Designing a minibinder for the flagellar protein FliJ

The target is FliJ from Micrococcales: MSAQFSLAGLLRLRKLEEDQRAAELNSARDRESIGLARSRRVRRDLAEGAHEDPTAHASLASIAATRASSATMLEELAEIDRANAAEVEAAAAAHSDAHRKTLGLEKLEERFDEKQRVEELRQEQLLLDDLSSRAWHAEHGEERS

The starting binder is: SEEDRRSAEDKIIVVESLLEGFRMQQAKNPSERIQELIERLEKILERMKKLLEENEDPEETAEEWEELFDEAFEIFVEFEKLKQ

Backbone model:
């Protein structure tokens, strides 16, 4: 029909944007949760491996290499966890901004709709007053004649 | 107060959103009249931002805030009439 901008159209776009930002926030939170769970699992496995049976054929060099590799892995996981946390923070801010935009326009729409409703009621009252006046004059005009 | 400052910021957000919408309409179907409304809204937004920067308590400038937002609302009403 019309390709013109409307407040209703803008609100639909803002709600879609808000939904998109919410989905992105949920996805970022999922990645953070997964990363934290992985980090906890790796730390737990390393702690359990430290109690291995000393009768295994492990050397001091082998133990040292395992510890160095584990320290590197934990550092890498920590960097990933920090990046995920930053992503959650940014996505949360973006969602909050989109939500505030939606709320602001909803309030403006309510004000506009109320203005239109008051005008419609005013016009209806004017019509009712006119009809009452016509009925009164028709009745009293007949008596005069 | 912090509630009054948030209220002022919300008004800025609304004006920015209207301006974005008017600019989208102007890009699609250019109109001299809509360009005039955009320019008026830009001046309102500039004044609102300056008020927020210069005054810690929006309650002290509440009357000007109300006048600015009422003008922005009337610009929106005028825009809606142009579509009819």
């Amino acid at each position: 029909m019309s390709a013109q901008f409307s407040l209703a159209g803008l609100l639909r776009l803002r709600k879609l944007e808000e939904d998109q930002r919410a989905a992105e926030l949920n996805s970022a939170r999922d990645r953070e949760s997964i990363g934290l769970a992985r980090s906890r699992r790796v730390r737990r496995d390393l702690a359990e491996g430290a109690h291995e049976d000393p009768t295994a054929h492990a050397s001091l060099a082998s133990i040292a290499a395992t510890r160095a590799s584990s320290a590197t892995m934990l550092e890498e996981l920590a960097e990933i966890d920090r990046a995920n946390a930053a992503e959650v923070e940014a996505a949360a801010a973006a969602h909050s901004d989109a939500h505030r935009k939606t709320l602001g326009l909803e309030k403006l729409e309510e004000r506009f709709d109320e203005k239109q409703r008051v005008e419609e009621l005013r016009q209806e009252q004017l019509l009712l007053d006119d009809l009452s006046s016509r009925a009164w004059h028709a009745e009293h005009g007949e008596e005069r004649s | 107060s912090e509630e009054d400052r948030r209220s002022a910021e919300d008004k800025i957000i609304v004006v920015e959103s209207l301006l974005e919408g008017f600019r989208m309409q102007q890009a699609k179907n250019p109109s001299e009249r809509i360009q005039e409304l955009i320019e008026r809204l830009e001046k309102i937004l500039e004044r609102m931002k300056k008020l927020l920067e210069e005054n810690e308590d929006p309650e002290e400038t509440a009357e000007e805030w109300e006048e600015l937002f009422d003008e922005a609302f009337e610009i929106f009403v005028e825009f809606e009439k142009l579509k009819q």

Every structure and every effect on binding described here comes from computation, not from experiment.

1. Q: In the starting binder, our first baseline, Leu18 rests against target Leu108, and Phe73 against target Leu108, Arg111, Phe112 and Lys115. With Leu18Phe and Phe73Tyr, would the complex be more or less stable? A: Much less stable, by prediction. The candidate cannot be placed on the target with confidence. Both mutations add bulk around Leu108, so crowding is plausible, though their effects cannot be separated.

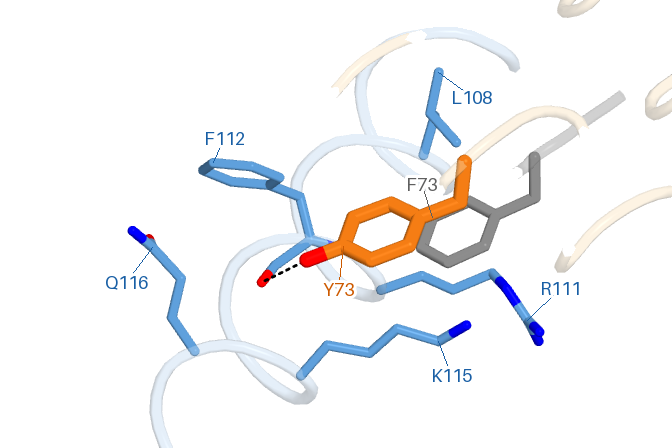
Phe73Tyr beside target Leu108, Arg111, Phe112, Lys115 and Gln116, with the old side chain gray, the new one orange and target residues blue. Only one of the repeated predictions is pictured each time, with dashes for its possible hydrogen bonds; some don't hold up in repeat predictions, and the text doesn't count them.

2. Q: Binder Leu18 touches target Leu108, while Gly21 only grazes target Phe5. What happens to binding with Leu18Met and Gly21Val? A: It likely goes down, and the binding position becomes uncertain. Methionine is more flexible than leucine, and valine adds a branched side chain where there was none. Either might spoil a close fit.

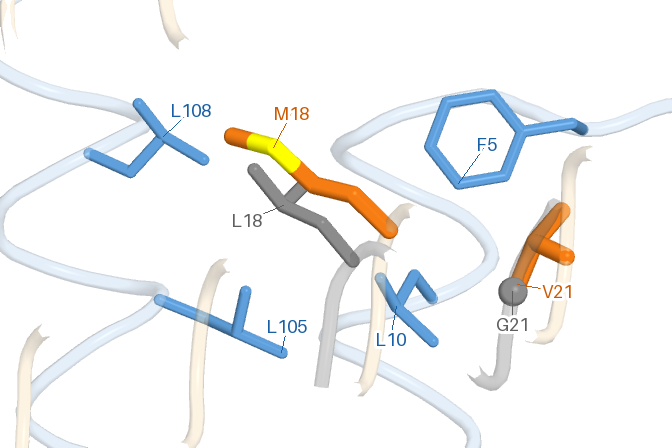
Leu18Met and Gly21Val with target Phe5, Leu10, Leu105 and Leu108.

3. Q: Binder Leu18 meets target Leu108, and Val77 meets target Phe112 and Lys115. How do Leu18Glu and Val77Lys affect affinity? A: Predicted affinity decreases. The binder sits differently, with Glu18 forming a salt bridge to target Arg14 and Lys77 finding no stable partner. The new ion pair apparently cannot make up for replacing hydrophobic side chains with charged ones.

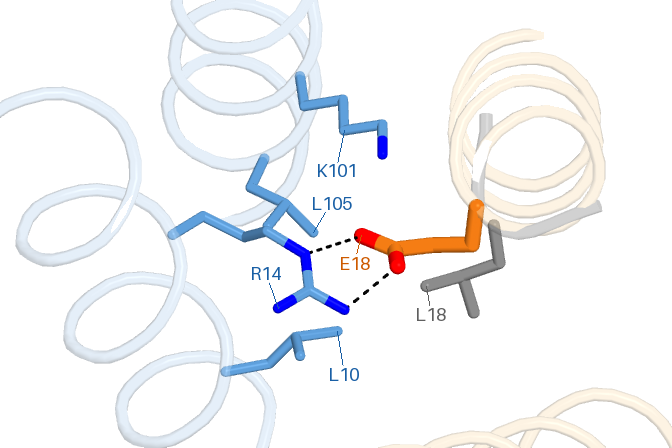
Leu18Glu with target Leu10, Arg14, Lys101 and Leu105, the old binder laid onto the new pose.

4. Q: Binder Val14 lies against target Gly104 and Leu108. Binder Lys83 touches target Phe5 and Ser6 and hydrogen-bonds to the Phe5 backbone. With Val14Met and Lys83His, does the binder hold on as well as before? A: No, it is predicted to hold on less well, with no reliable placement. Methionine may be too long for the space over Gly104, or histidine too short to reach the backbone.

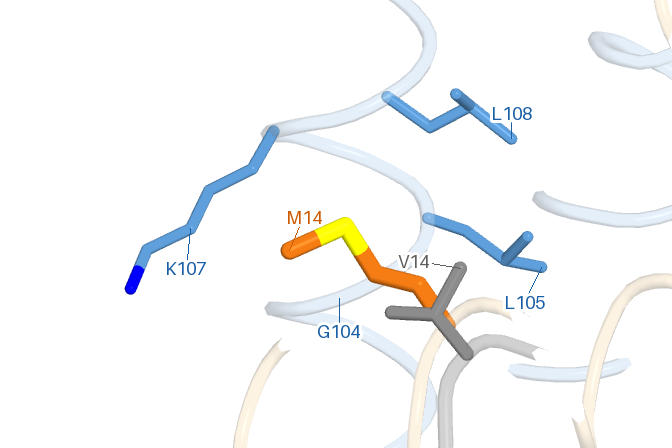
Val14Met with target Gly104, Leu105, Lys107 and Leu108.

5. Q: Binder Glu20 forms a salt bridge with target Arg14, and Phe76 nestles among target Leu7, Leu108 and Phe112. Would Glu20Ala and Phe76Trp make the complex more or less stable? A: Much less stable in the model, which finds no dependable arrangement. Alanine cannot form the salt bridge, and tryptophan may overfill the hydrophobic site, but neither mutation is tested alone.

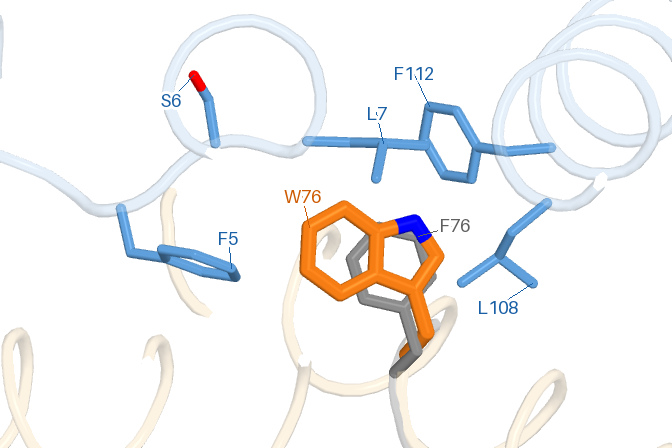
Phe76Trp with target Phe5, Ser6, Leu7, Leu108 and Phe112.

6. Q: Binder Val77 contacts target Phe112 and Lys115. What happens to binding in the Val77Ala candidate? A: It likely goes down, and the modelled placement is doubtful. Alanine suits a helix well, so the probable cost is lost hydrophobic contact with the Phe112 ring and the carbon chain of Lys115.

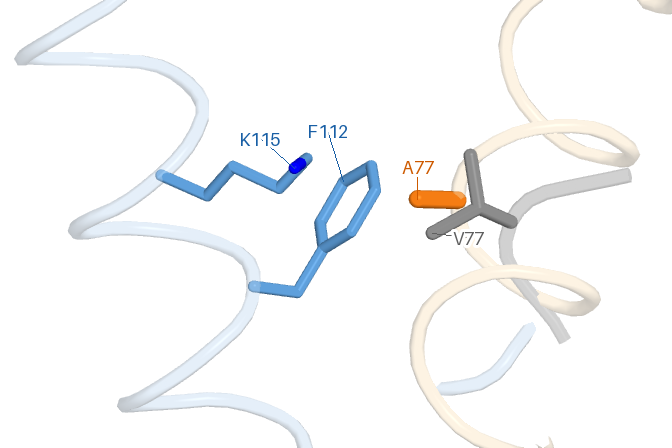
Val77Ala with target Phe112 and Lys115.

7. Q: Binder Glu20 pairs with target Arg14, while Phe69 only brushes target Leu108 and Arg111. What is the effect of Glu20Val and Phe69Tyr on affinity? A: Predicted affinity increases, and this candidate becomes the baseline. Val20 gives up the salt bridge and just skims Arg14, while Tyr69 keeps the same faint contacts as before. The contacts do not explain the gain, but the salt bridge from position 20 appears dispensable.

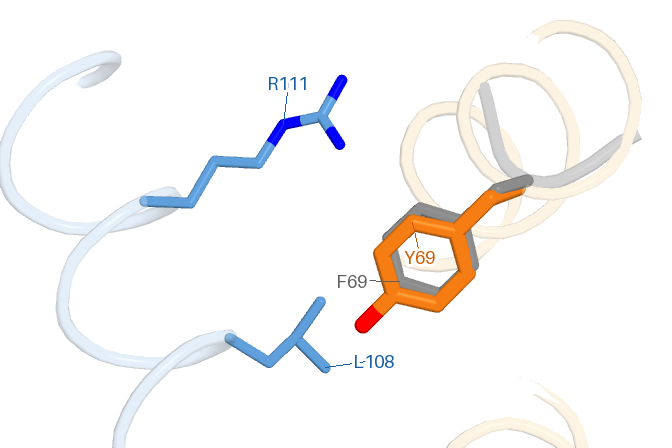
Phe69Tyr with target Leu108 and Arg111.

8. Q: Binder Leu18 leans on target Leu108, as does Phe73, which also reaches target Arg111, Phe112 and Lys115. With Leu18Phe and Phe73Trp, does the binder hold on as well as before? A: No, its predicted hold is far weaker, and where it sits is unclear. Crowding near Leu108 is again plausible. Since candidate 1 also carries Leu18Phe, that mutation could account for both losses.

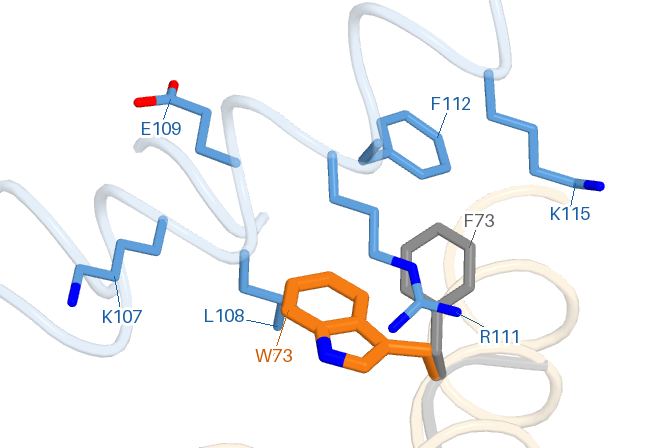
Phe73Trp with target Lys107, Leu108, Glu109, Arg111, Phe112 and Lys115, the variant laid onto the earlier design's pose.

9. Q: Binder Phe73 sits among target Leu108, Arg111, Phe112 and Lys115, and Glu80 lies against Phe112. Would Phe73Leu and Glu80Pro make the complex more or less stable? A: Much less stable, the prediction says, with no trustworthy binding position. Leucine lacks the broad aromatic face, and proline, which has no backbone NH, may distort the binder's third helix. Either could be responsible.

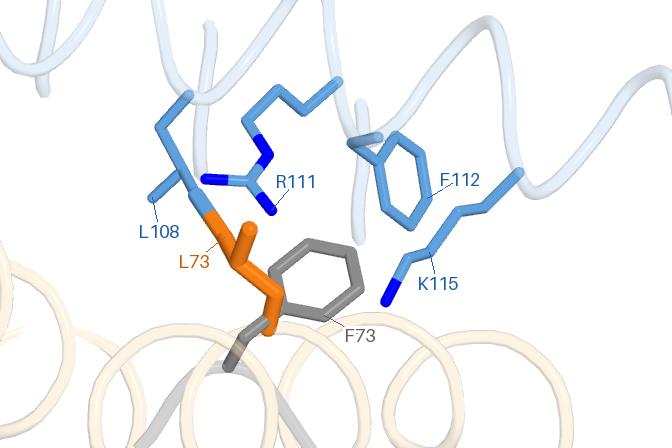
Phe73Leu with target Leu108, Arg111, Phe112 and Lys115.

10. Q: Binder Lys28 lightly touches target Ala3, and Glu80 rests on target Phe112. What happens to binding with Lys28Asn and Glu80Lys? A: It likely stays put, and the baseline is unchanged. Asn28 brushes target Ser2 and Ala3, and Lys80 still lies on Phe112. That contact probably uses the carbon part of the side chain, so the sign of the charge may matter little.

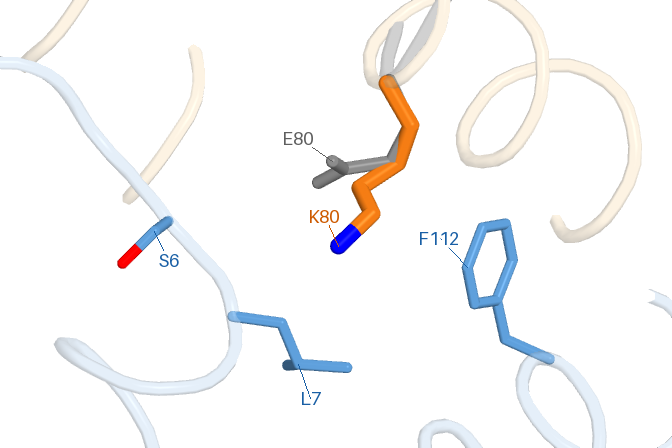
Glu80Lys with target Ser6, Leu7 and Phe112.

11. Q: Binder Gln25 touches target Phe5 and hydrogen-bonds to its backbone. How does Gln25Asp affect affinity? A: There is no discernible effect on predicted affinity, so the mutation is not kept. Asp25 still touches Phe5 but loses the hydrogen bond. Binder Lys83 also trades its bond to the Phe5 backbone for a backbone hydrogen bond with target Gln4. This target loop seems to accept alternative polar contacts.

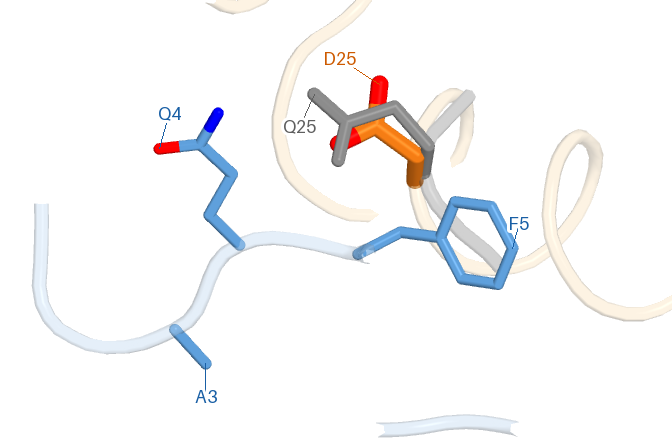
Gln25Asp with target Ala3, Gln4 and Phe5.

12. Q: Binder Ser17 sits against target Leu105. Does the Ser17Glu candidate hold on as well as before? A: Yes, and it is predicted to hold far better, so it becomes the baseline. Glu17 keeps the Leu105 contact, extends to target Arg14 and Lys101, and forms a salt bridge with Arg14. Glutamate probably suits this spot because its carbon chain can cover the leucine while its carboxylate reaches basic neighbours that serine cannot.

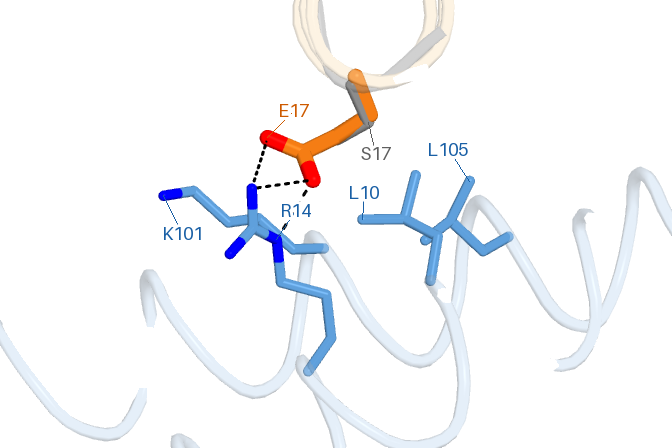
Ser17Glu with target Leu10, Arg14, Lys101 and Leu105.

13. Q: Binder Phe73 contacts target Leu108, Arg111, Phe112 and Lys115, while Lys83 touches target Gln4 and hydrogen-bonds to the target's Phe5 backbone. Would Phe73Glu and Lys83His make the complex more or less stable? A: Much less stable, as computed. Glu73 forms a salt bridge with Arg111 but leaves the rest of the site, and His83 keeps only the Gln4 contact. Binder Glu74 loses its salt bridge to Lys115, and Val77 loses touch with it too. An ion pair seems a poor substitute for the ring, though Lys83His may share the blame.

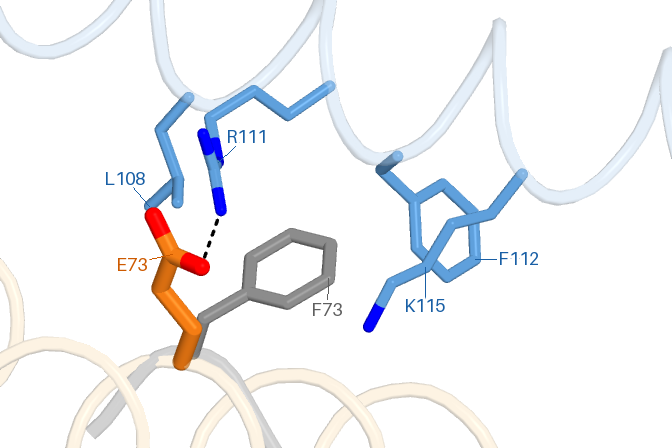
Phe73Glu with target Leu108, Arg111, Phe112 and Lys115.

14. Q: Binder Val77 touches target Phe112 and Lys115, and Glu80 also touches Phe112. What happens to binding with Val77Leu and Glu80Ser? A: It likely goes up, making this the new baseline. Leu77 keeps valine's partners, and Ser80 hydrogen-bonds to target Ser6. Binder Val20, Phe76 and Phe79 gain contacts with target Leu10, Phe5 and Ser6, respectively. Lost are the contact of binder Val14 with Leu108, the Glu74 salt bridge to Lys115 and the Lys83 bond to the Phe5 backbone. Leucine may cover Phe112 more fully while serine lets the target loop settle closer, but the credit cannot be divided.

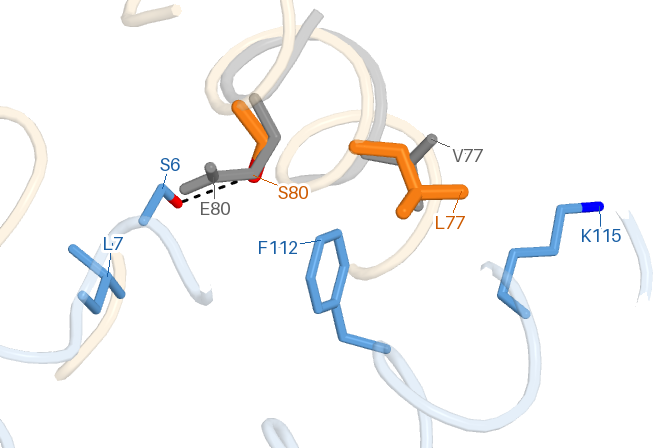
Val77Leu and Glu80Ser with target Ser6, Leu7, Phe112 and Lys115.

15. Q: Binder Phe76 contacts target Phe5, Leu7, Leu108 and Phe112, and Phe79 contacts target Ser6 and Leu7. What do Phe76Ile and Phe79Trp do to affinity? A: Predicted affinity decreases. Ile76 retains only Leu108 and Phe112, while Trp79 moves to Phe5 and hydrogen-bonds to its backbone. Binder Ser80 and Lys83 lose their hydrogen bonds to Ser6, and Val20 leaves target Leu10. New contacts from binder Glu17 and Phe22, including a Glu17 salt bridge to target Lys101, evidently fall short. The original rings probably seat the loop better.

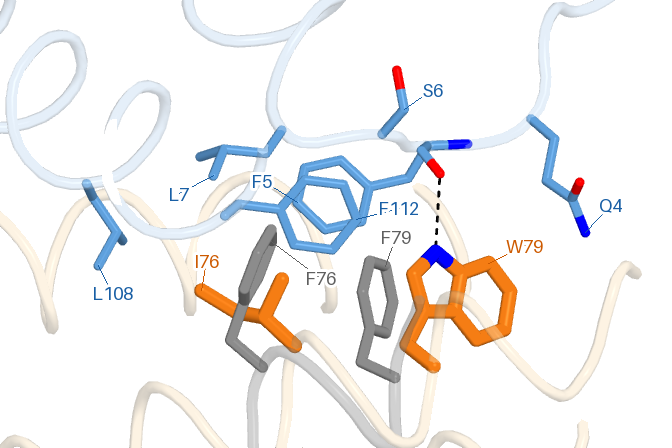
Phe76Ile and Phe79Trp with target Gln4, Phe5, Ser6, Leu7, Leu108 and Phe112.

16. Q: Binder Phe79 lies against target Ser6 and Leu7. Does the Phe79Thr candidate hold on as well as before? A: No, it is expected to hold on less well. The binder shifts, and Thr79 only grazes target Gln4 and Phe5. Binder Leu18 and Phe22 now meet Phe5, and Glu17 lies closer against target Arg14, but the hydrogen bonds to Ser6 and the Val20 contact with target Leu10 disappear. The phenyl ring likely positions the loop for its neighbours.

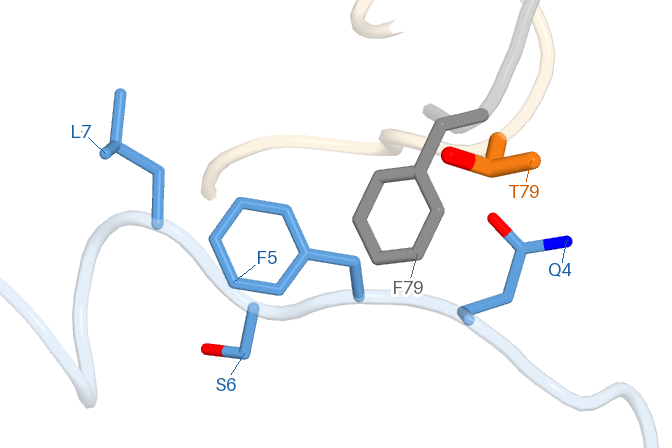
Phe79Thr with target Gln4, Phe5, Ser6 and Leu7.

17. Q: Binder Glu9 forms a salt bridge with target Arg100, and Met24 skims target Leu10. Would Glu9Val and Met24Arg make the complex more or less stable? A: About equally stable in the model, so the baseline stands. Val9 hardly reaches Arg100, and Arg24 makes no lasting contact. The lost salt bridge may be redundant because binder Asp10 also pairs with Arg100.

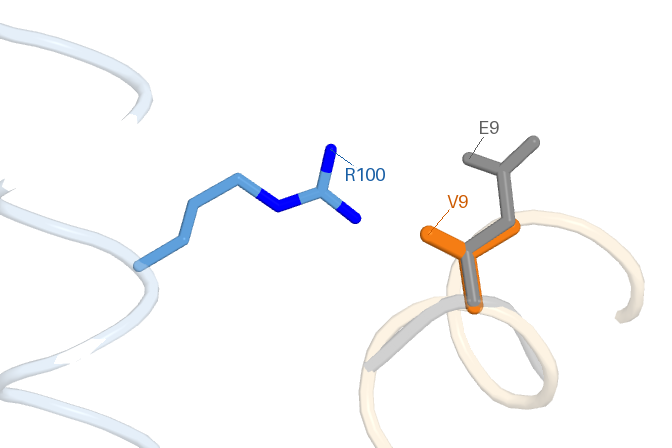
Glu9Val with target Arg100.

18. Q: Binder Arg6 lies against target Arg100, bringing like charges together. What happens to binding in the Arg6Glu candidate? A: It likely stays put, and the mutation is not adopted. Glu6 makes only slight contact with Arg100 and forms no salt bridge. Any relief from repulsion may be offset by lost contact, or water may already screen these charges.

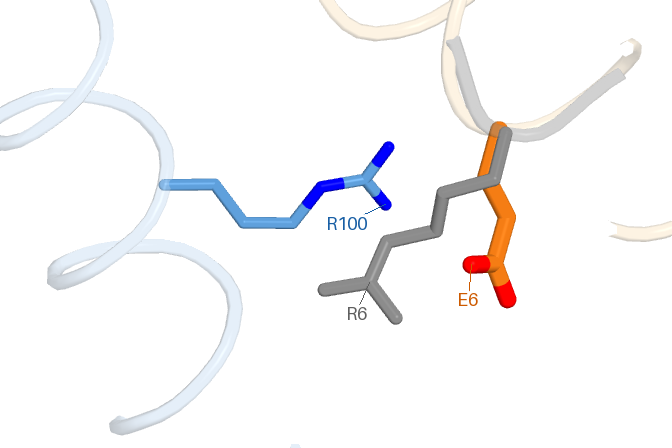
Arg6Glu with target Arg100.

19. Q: Binder Phe73 is surrounded by target Leu108, Arg111, Phe112 and Lys115. How does Phe73Pro affect affinity? A: Predicted affinity decreases sharply. Pro73 touches the same residues, and binder Glu17 even gains contact with target Arg14, so the contacts alone do not explain the drop. Proline probably fills the site less completely and may strain the helix.

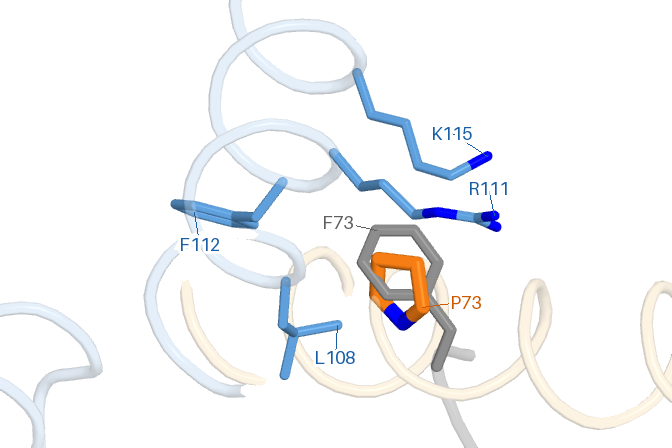
Phe73Pro with target Leu108, Arg111, Phe112 and Lys115.

The best design is candidate 14, which carries Ser17Glu, Glu20Val, Phe69Tyr, Val77Leu and Glu80Ser. Its interface is modelled with confidence, and it is predicted to bind far better than the starting binder.

Its sequence is: SEEDRRSAEDKIIVVEELLVGFRMQQAKNPSERIQELIERLEKILERMKKLLEENEDPEETAEEWEELYDEAFEIFLEFSKLKQ

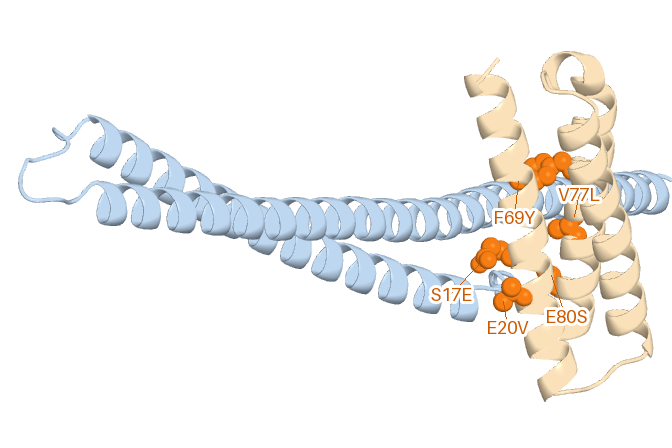
The whole final complex, with the target pale blue, the binder pale orange and side chains that differ from the start as orange spheres.

What does this target want from a binder? The predictions favor hydrophobic side chains over target Leu108 and Phe112: phenylalanine at binder positions 73 and 76, and leucine at 18 and 77. Every candidate that replaces Phe73 fares far worse, and those replacing Leu18 or Phe76 also lose ground, although most of these changes come in pairs. Along the target's Phe5 to Leu7 loop, the predictions favor binder Phe79, with Ser80 and Lys83 hydrogen-bonding to Ser6.

On the binder's first helix, the clearest predicted gain comes from glutamate at 17, which covers target Leu105 and pairs with Arg14. Nearby, the best design keeps compact valines at 14 and 20, facing target Gly104 and Leu10. Binder Asp10 and Asp70 pair with target Arg100 and Arg111 but are never varied. Binder positions 6, 9, 24, 25 and 28 appear tolerant of the changes tried.

The predictions argue against adding bulk at binder positions 18, 73 and 76, shrinking 77 or 79, putting proline in the third helix, and trading hydrophobic contact at Leu108 and Phe112 for a salt bridge.